Researcher: The target is a carboxypeptidase regulatory-like domain-containing protein from Rufibacter: MKPRYQFIFITSLLFLTSCDCYQRVQGKVVDLKSGLPLENVSVSNPVKENSKTETDSLGQFELAGISGGFSCPPMSVVVEKAGFKRLETSIPAGGFQVIKLEKSE

The starting nanobody, numbered sequentially along its chain, is: QVQLVESGGGLVQAGGSLRLSCAASRSSLGIAIMGWYRQAPGKQRELVADIQSNGETYYADSVKGRFTIARDNAKNTAYLQMNSLKPEDTAVYYCNAIPPGLGAPQLWGQGTQVTVSS

Structure prediction before any mutation:
Amino acid sequence: MKPRYQFIFITSLLFLTSCDCYQRVQGKVVDLKSGLPLENVSVSNPVKENSKTETDSLGQFELAGISGGFSCPPMSVVVEKAGFKRLETSIPAGGFQVIKLEKSE
Amino acid sequence: QVQLVESGGGLVQAGGSLRLSCAASRSSLGIAIMGWYRQAPGKQRELVADIQSNGETYYADSVKGRFTIARDNAKNTAYLQMNSLKPEDTAVYYCNAIPPGLGAPQLWGQGTQVTVSS
Repeated sequence: MKPRYQFIFITSLLFLTSCDCYQRVQGKVVDLKSGLPLENVSVSNPVKENSKTETDSLGQFELAGISGGFSCPPMSVVVEKAGFKRLETSIPAGGFQVIKLEKSE
Repeated sequence: QVQLVESGGGLVQAGGSLRLSCAASRSSLGIAIMGWYRQAPGKQRELVADIQSNGETYYADSVKGRFTIARDNAKNTAYLQMNSLKPEDTAVYYCNAIPPGLGAPQLWGQGTQVTVSS
């Protein structure tokens, strides 16, 4: 095989190893003190535009995104609700995490 | 169908120790977090301690250094070792467990009375 064809195959293999993955994370947000679920909590990925959701009446959320690489990295999330301390954390792709928010003051 | 089985409460003198346990039976997905809240008469419920499936723990400031939480993931069971008990620790202790995944509500135990006499 000519060196040119060998170079082309190597380049094509590199493209095949750089694939996107589907990051899906789930969780539940509760009040730290009472343990009660918190509705309408903003959960967002700070490094992705328009990556945001709100918790439901059970305090639950799901957030998804597309990331490059062979193995999906954890998703960074910012969790905010008026009257509560802002929290930043990360959730493994495909993971479920319980987040406890502390009231301000 | 997941049920919490609580044990280990009772009456103890100040300075004594008690160990609470809470088993979450019949959970096919395991439990994401387990822990205890407590409520004394006339007071609001407060988080005492919890432990995540990865072993990360939280303790209220009032119990740090005296209480230790642990879990056995294979048995879906948590244990709260309560040492150096004070009259202020007197309360009903409620096990709390949150299954992973969407759709299931969190679970609360029936409560275990802990009474610390002076």

Modeller: Every structure here, and every gain, loss or lack of change in binding, is computed rather than measured.

Researcher: If the starting design acquires I33T in CDR1, plus P99A and G101P in CDR3, which way does binding move?

Modeller: Downward, by prediction. Thr33 still rests on the target's Val98, though with less nonpolar surface than isoleucine offers. Positions 99 and 101 give up their faint contacts, and the binder's framework Tyr37 loses its hydrogen bond to the target's Lys100. Relocating a proline may also reshape the loop. The start remains the working design.

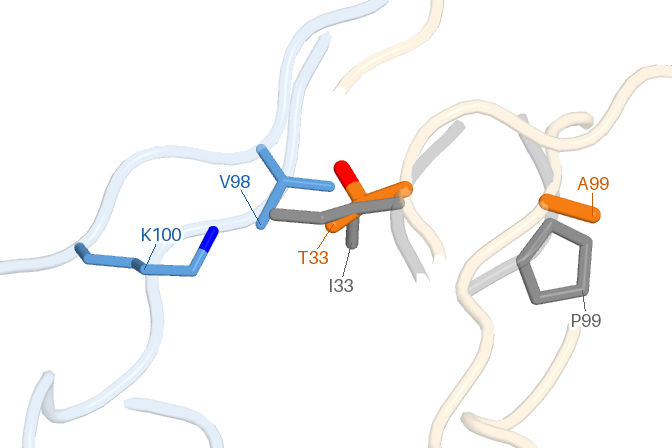
I33T and P99A, with the target's Val98 and Lys100; old side chains are gray, new ones orange and target residues blue. These views use one predicted model apiece and draw its polar contacts as dashes; a bond that most other predictions lack is treated as absent in the text.

Researcher: Do I33N and the CDR3 substitutions L102Q and Q106H weaken the interaction?

Modeller: Yes, they are predicted to. Leu102 lies against the target's Gln26 and Gln60, whereas the more polar glutamine only grazes Gln60. His106 leans on the target's Pro37 but gives up a hydrogen bond to the Gly35 backbone. Asn33 keeps the Val98 contact, so the cost may lie mainly in CDR3.

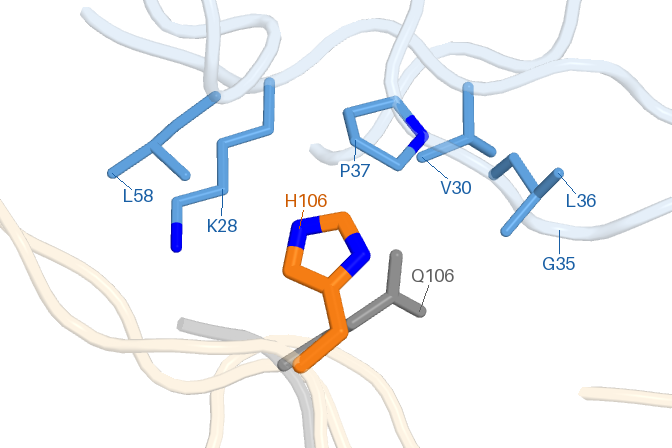
Q106H, with the target's Gly35, Leu36 and Pro37.

Researcher: Would I33W, P100S and L102Q, with D50Q in CDR2, hurt the binder's grip?

Modeller: Yes, predicted binding falls sharply, and no reliable pose emerges. Neutral glutamine cannot reproduce Asp50's salt bridge to the target's Lys100. The design also puts polar serine where the binder's Pro100 meets the target's Phe96, removes Leu102 and adds bulk at 33. Any of these could contribute.

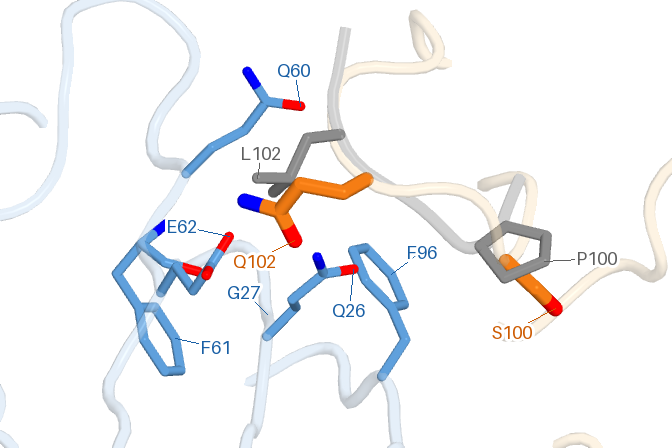
L102Q and P100S overlaid on the earlier pose, with the target's Gln26, Gln60 and Phe96.

Researcher: Suppose the working design takes D50I, along with G101A and G103S in CDR3. Where does binding go?

Modeller: Steeply downward, most likely, and the model cannot place the binder with confidence. Isoleucine offers the target's Lys100 no countercharge. Replacing both glycines may also restrict the loop where the backbone of Gly103 hydrogen bonds to the target's Gln60.

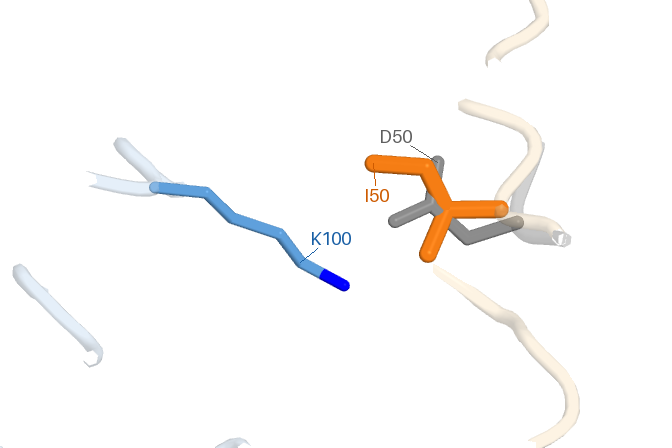
D50I overlaid on the earlier pose, with the target's Lys100.

Researcher: Does pairing I98F with P100A, both in CDR3, weaken the interaction?

Modeller: Yes, in the prediction. The binder's Ile98 sits on the target's Lys28 and Val98; phenylalanine keeps Val98 and reaches Val30 but leaves Lys28. Ala100 still meets the target's Phe96, while the binder's Tyr37 comes away from the target's Lys33. The new nonpolar contact apparently fails to cover the losses.

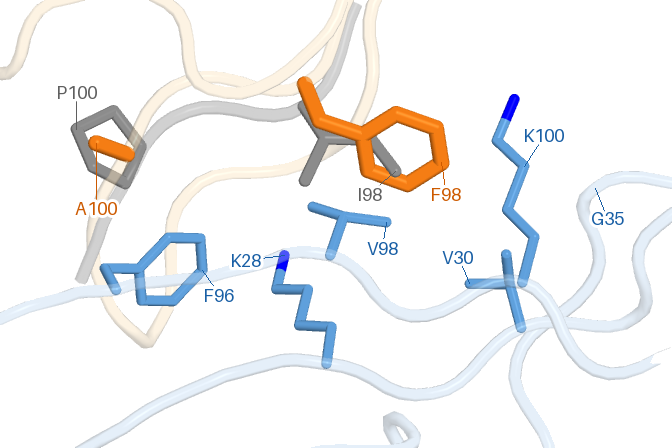
I98F and P100A, with the target's Lys28, Val30, Phe96 and Val98.

Researcher: Would I33G, P100A, G101P and L102T hurt the grip?

Modeller: Yes, it is expected to loosen. With no side chain, Gly33 hardly reaches the target's Val98, and the shorter Thr102 only brushes Gln26 and Gln60. Ala100 keeps the contact with the target's Phe96, and Pro101 stays marginal. Thinner packing at 33 and 102 is a plausible cause.

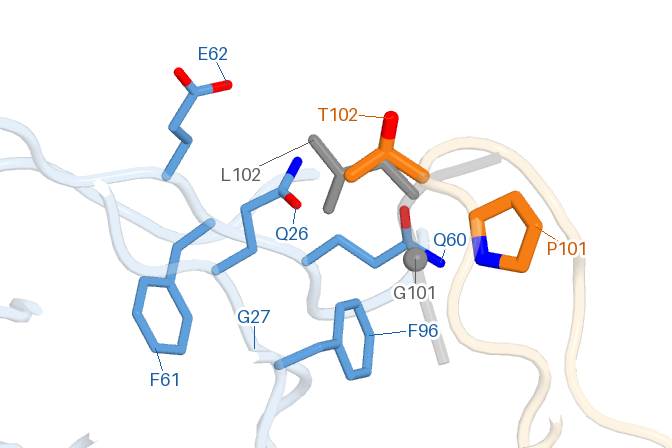
L102T and G101P, with the target's Gln26, Gln60 and Phe96.

Researcher: With G101R and G103L, which direction does binding take?

Modeller: Downward, the model suggests. Arg101 only skims the target's Lys28 and Phe96, and Leu103 keeps the backbone hydrogen bond to Gln60. The contacts do not explain the drop, though the loop may need glycine's flexibility at 103.

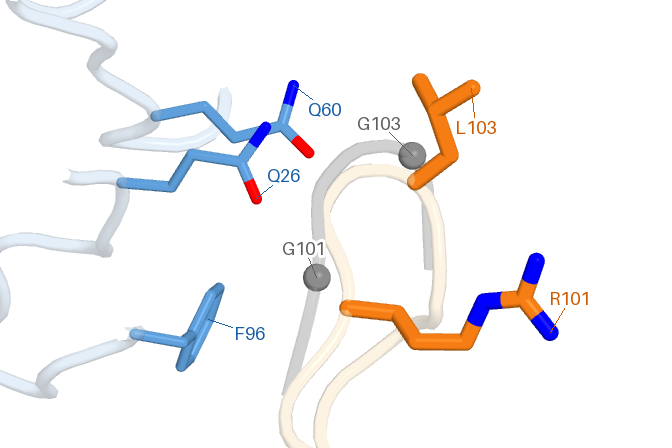
G101R and G103L, with the target's Gln26, Gln60 and Phe96.

Researcher: Do D50P, I98V and L102P weaken the interaction?

Modeller: Yes, severely by prediction, leaving no trustworthy pose. The Asp50 salt bridge is no longer possible, valine has less reach toward the target's Lys28 and Val98, and proline replaces the leucine lying on Gln26 and Gln60. Prolines can also distort the backbone, so the causes cannot be separated.

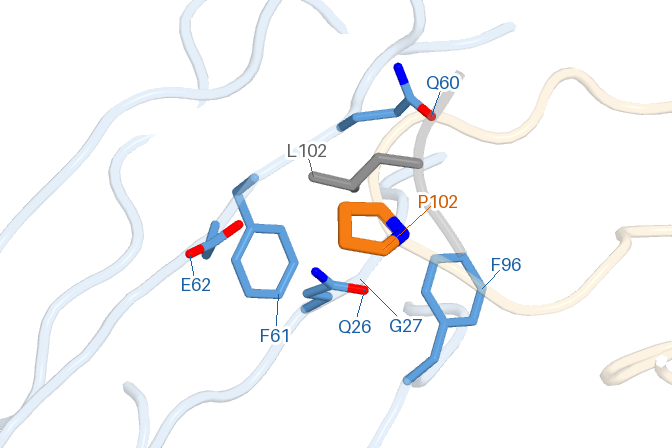
L102P overlaid on the earlier pose, with the target's Gln26, Gln60 and Glu62.

Researcher: Would I33L, P100A, G101R and Q106D hurt the grip?

Modeller: No, they are predicted to improve it, and this becomes the working design. Asp106 trades glutamine's hydrogen bond to the target's Gly35 backbone for packing and a salt bridge with Lys28. Leu33 and Ala100 preserve the contacts with the target's Val98 and Phe96, and Arg101 remains peripheral. The binder's Tyr37 loses its bond to the target's Lys100, but Asp50 and Tyr58 now press against that lysine. The new charge pair is the likeliest benefit, although it is not tested alone.

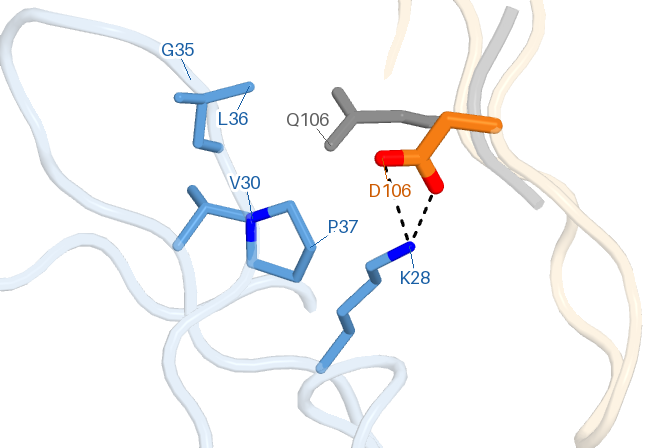
Q106D, with the target's Lys28, Gly35 and Pro37.

Researcher: If that design acquires L33E and I98F, which way does binding move?

Modeller: Upward, most likely, and both substitutions carry forward. Glu33 still packs against the target's Val98, while its carboxylate joins Asp50 in pairing with Lys100. The binder's Tyr37 regains its hydrogen bond to that lysine too. Phe98 now adds the target's Val30 without leaving Lys28 or Val98. Since I98F also appears in a design predicted to be weaker, its value may depend on its neighbours, or Glu33 may supply the gain.

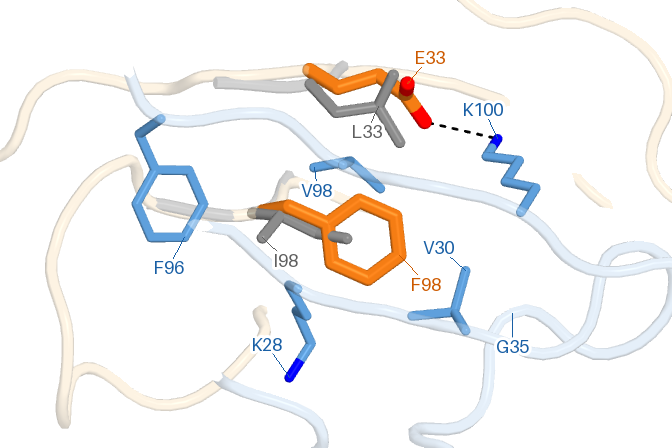
I98F and L33E, with the target's Lys28, Val30, Val98 and Lys100.

Researcher: Do E33N, F98L and G103R weaken the interaction?

Modeller: Yes, the predicted loss is large. Neutral Asn33 cannot form the salt bridge to the target's Lys100, and Leu98 holds only Val98, letting go of Lys28 and Val30. Arg103 keeps the backbone bond to the target's Gln60, but the binder's Asp106 no longer packs on Lys28. Both target lysines thus seem less well held.

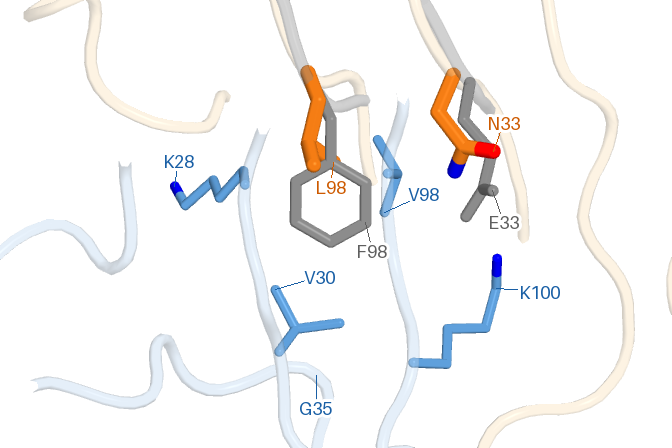
F98L and E33N, with the target's Lys28, Val30, Val98 and Lys100.

Researcher: Would A100G, G103E and A104L, all in CDR3, hurt the grip?

Modeller: Yes, modelled binding weakens. Without alanine's methyl group, Gly100 has little contact with the target's Phe96. Glu103 retains its backbone bond to Gln60 but brings a negative charge near the target's Asp56, which probably repels it. The backbone bond at 104 switches from the target's Gln60 to Lys28, suggesting a shifted loop.

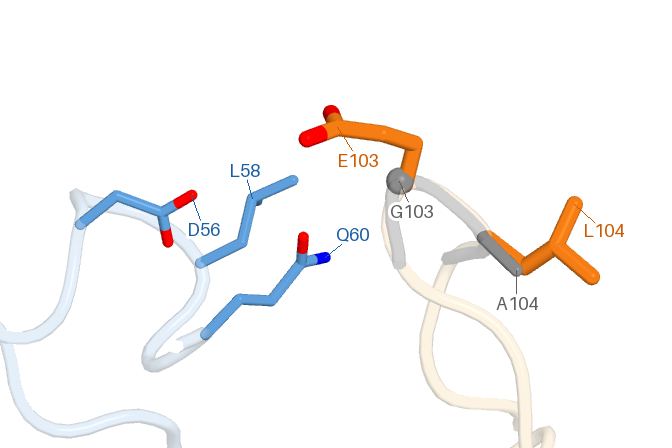
G103E and A104L, with the target's Asp56, Leu58 and Gln60.

Researcher: What direction does binding take with E33Y and G103T?

Modeller: Sharply downward, by prediction. Tyr33 covers the target's Val98 but has no charge for Lys100, and Thr103 loses the backbone bond to Gln60. The binder's Tyr37 and Leu47 also lose their hydrogen bonds, to the target's Lys100 and Lys33 respectively, so the disruption appears to spread into the framework contacts.

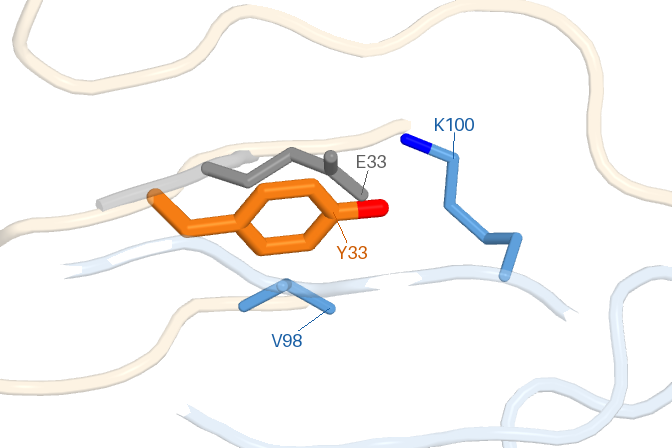
E33Y, with the target's Val98 and Lys100.

Researcher: Do R101V, L102Q, G103V and D106T weaken the interaction?

Modeller: Yes, the model predicts much weaker binding and settles on no dependable pose. Threonine cannot replace Asp106's salt bridge to the target's Lys28, and the leucine spanning Gln26, Gln60 and Glu62 is gone. Branched valines on either side of position 102 may also stiffen the loop unfavorably.

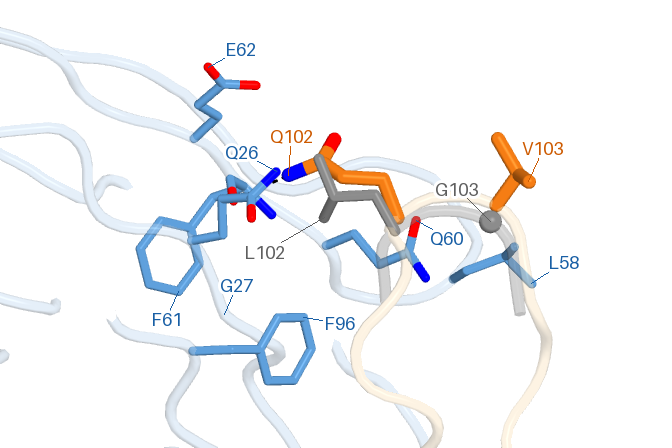
L102Q and G103V overlaid on the earlier pose, with the target's Gln26, Gln60 and Glu62.

Researcher: Would G30N in CDR1, with Q52N and Y58N in CDR2, hurt the grip?

Modeller: No, the predicted grip improves, making this the working design. None of these positions touches the target steadily before or after, so the contacts offer no explanation. An indirect effect on loop shape is possible.

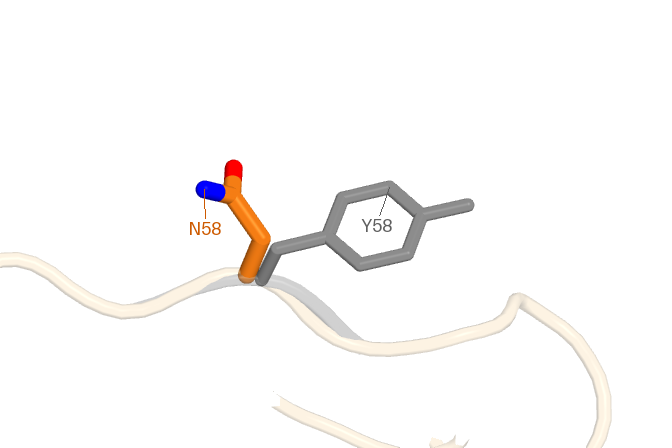
Y58N, with no target residue near enough to be drawn.

Researcher: If it then acquires D50L and F98L, where does binding go?

Modeller: Far downward, most likely. Leu50 touches the target's Lys100 but cannot balance its charge, and the binder's Tyr37 loses its hydrogen bond there. Leu98 keeps the target's Lys28 and Val98 but falls short of Val30. Glu33 is still present, which suggests it may not substitute for Asp50, though F98L could share the cost.

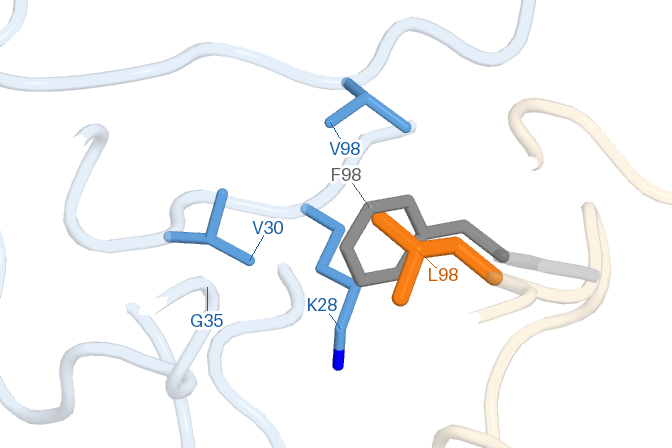
F98L, with the target's Lys28, Val30 and Val98.

Researcher: Do F98L, L102S and D106S weaken the interaction?

Modeller: Yes, greatly, according to the model. All three side chains shrink. Leu98 retains only the target's Val98, Ser102 just brushes Gln26 and Gln60, and Ser106 gives up the salt bridge to Lys28. CDR3 seems to lose much of its hold on these strands.

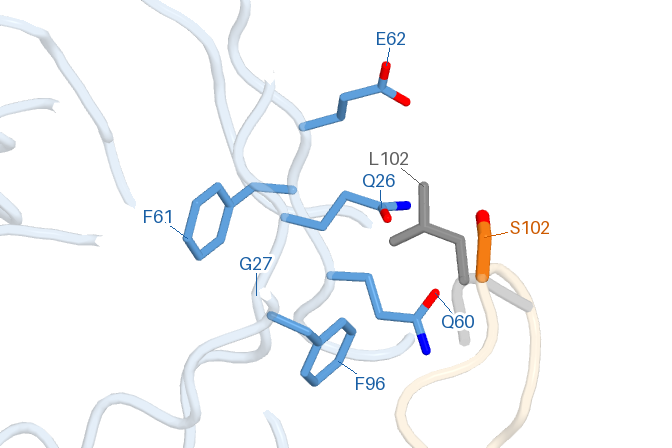
L102S, with the target's Gln26, Gln60 and Glu62.

Researcher: Which design is best overall?

Modeller: The one carrying G30N, I33E, Q52N, Y58N, I98F, P100A, G101R and Q106D. It is predicted to bind far better than the start, with a confidently modelled interface: QVQLVESGGGLVQAGGSLRLSCAASRSSLNIAEMGWYRQAPGKQRELVADINSNGETNYADSVKGRFTIARDNAKNTAYLQMNSLKPEDTAVYYCNAFPARLGAPDLWGQGTQVTVSS

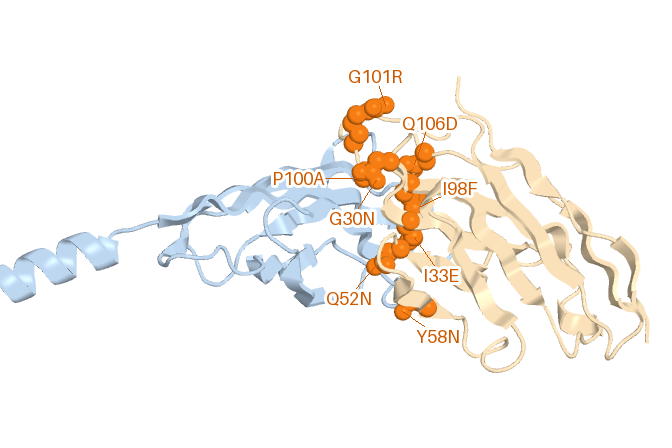
The final complex, target pale blue and binder pale orange, with side chains that differ from the start as orange spheres.

Researcher: What does this target want from a binder?

Modeller: The predictions favor acidic partners for its lysines: Asp50 and Glu33 for Lys100, and Asp106 for Lys28. They favor nonpolar packing on its strands, with the binder's Phe98 across Lys28, Val30 and Val98, Ala32 and Ala100 against Phe96, and Leu102 over Gln26, Gln60 and Glu62. The binder's Gly103 and Ala104 hold Gln60 through their backbone, while framework Tyr37, Arg45, Leu47 and Trp108 engage the target's loop from Lys33 to Gly35.

The predictions argue against removing those acids, shrinking Phe98, or replacing Leu102 with a polar residue or proline. Every design that replaces Asp50 is computed to be far weaker, and every one that replaces Gly103 also loses ground; an acid at 103 additionally sits close to the target's Asp56. Because the substitutions always come in groups, each single-position preference remains an inference.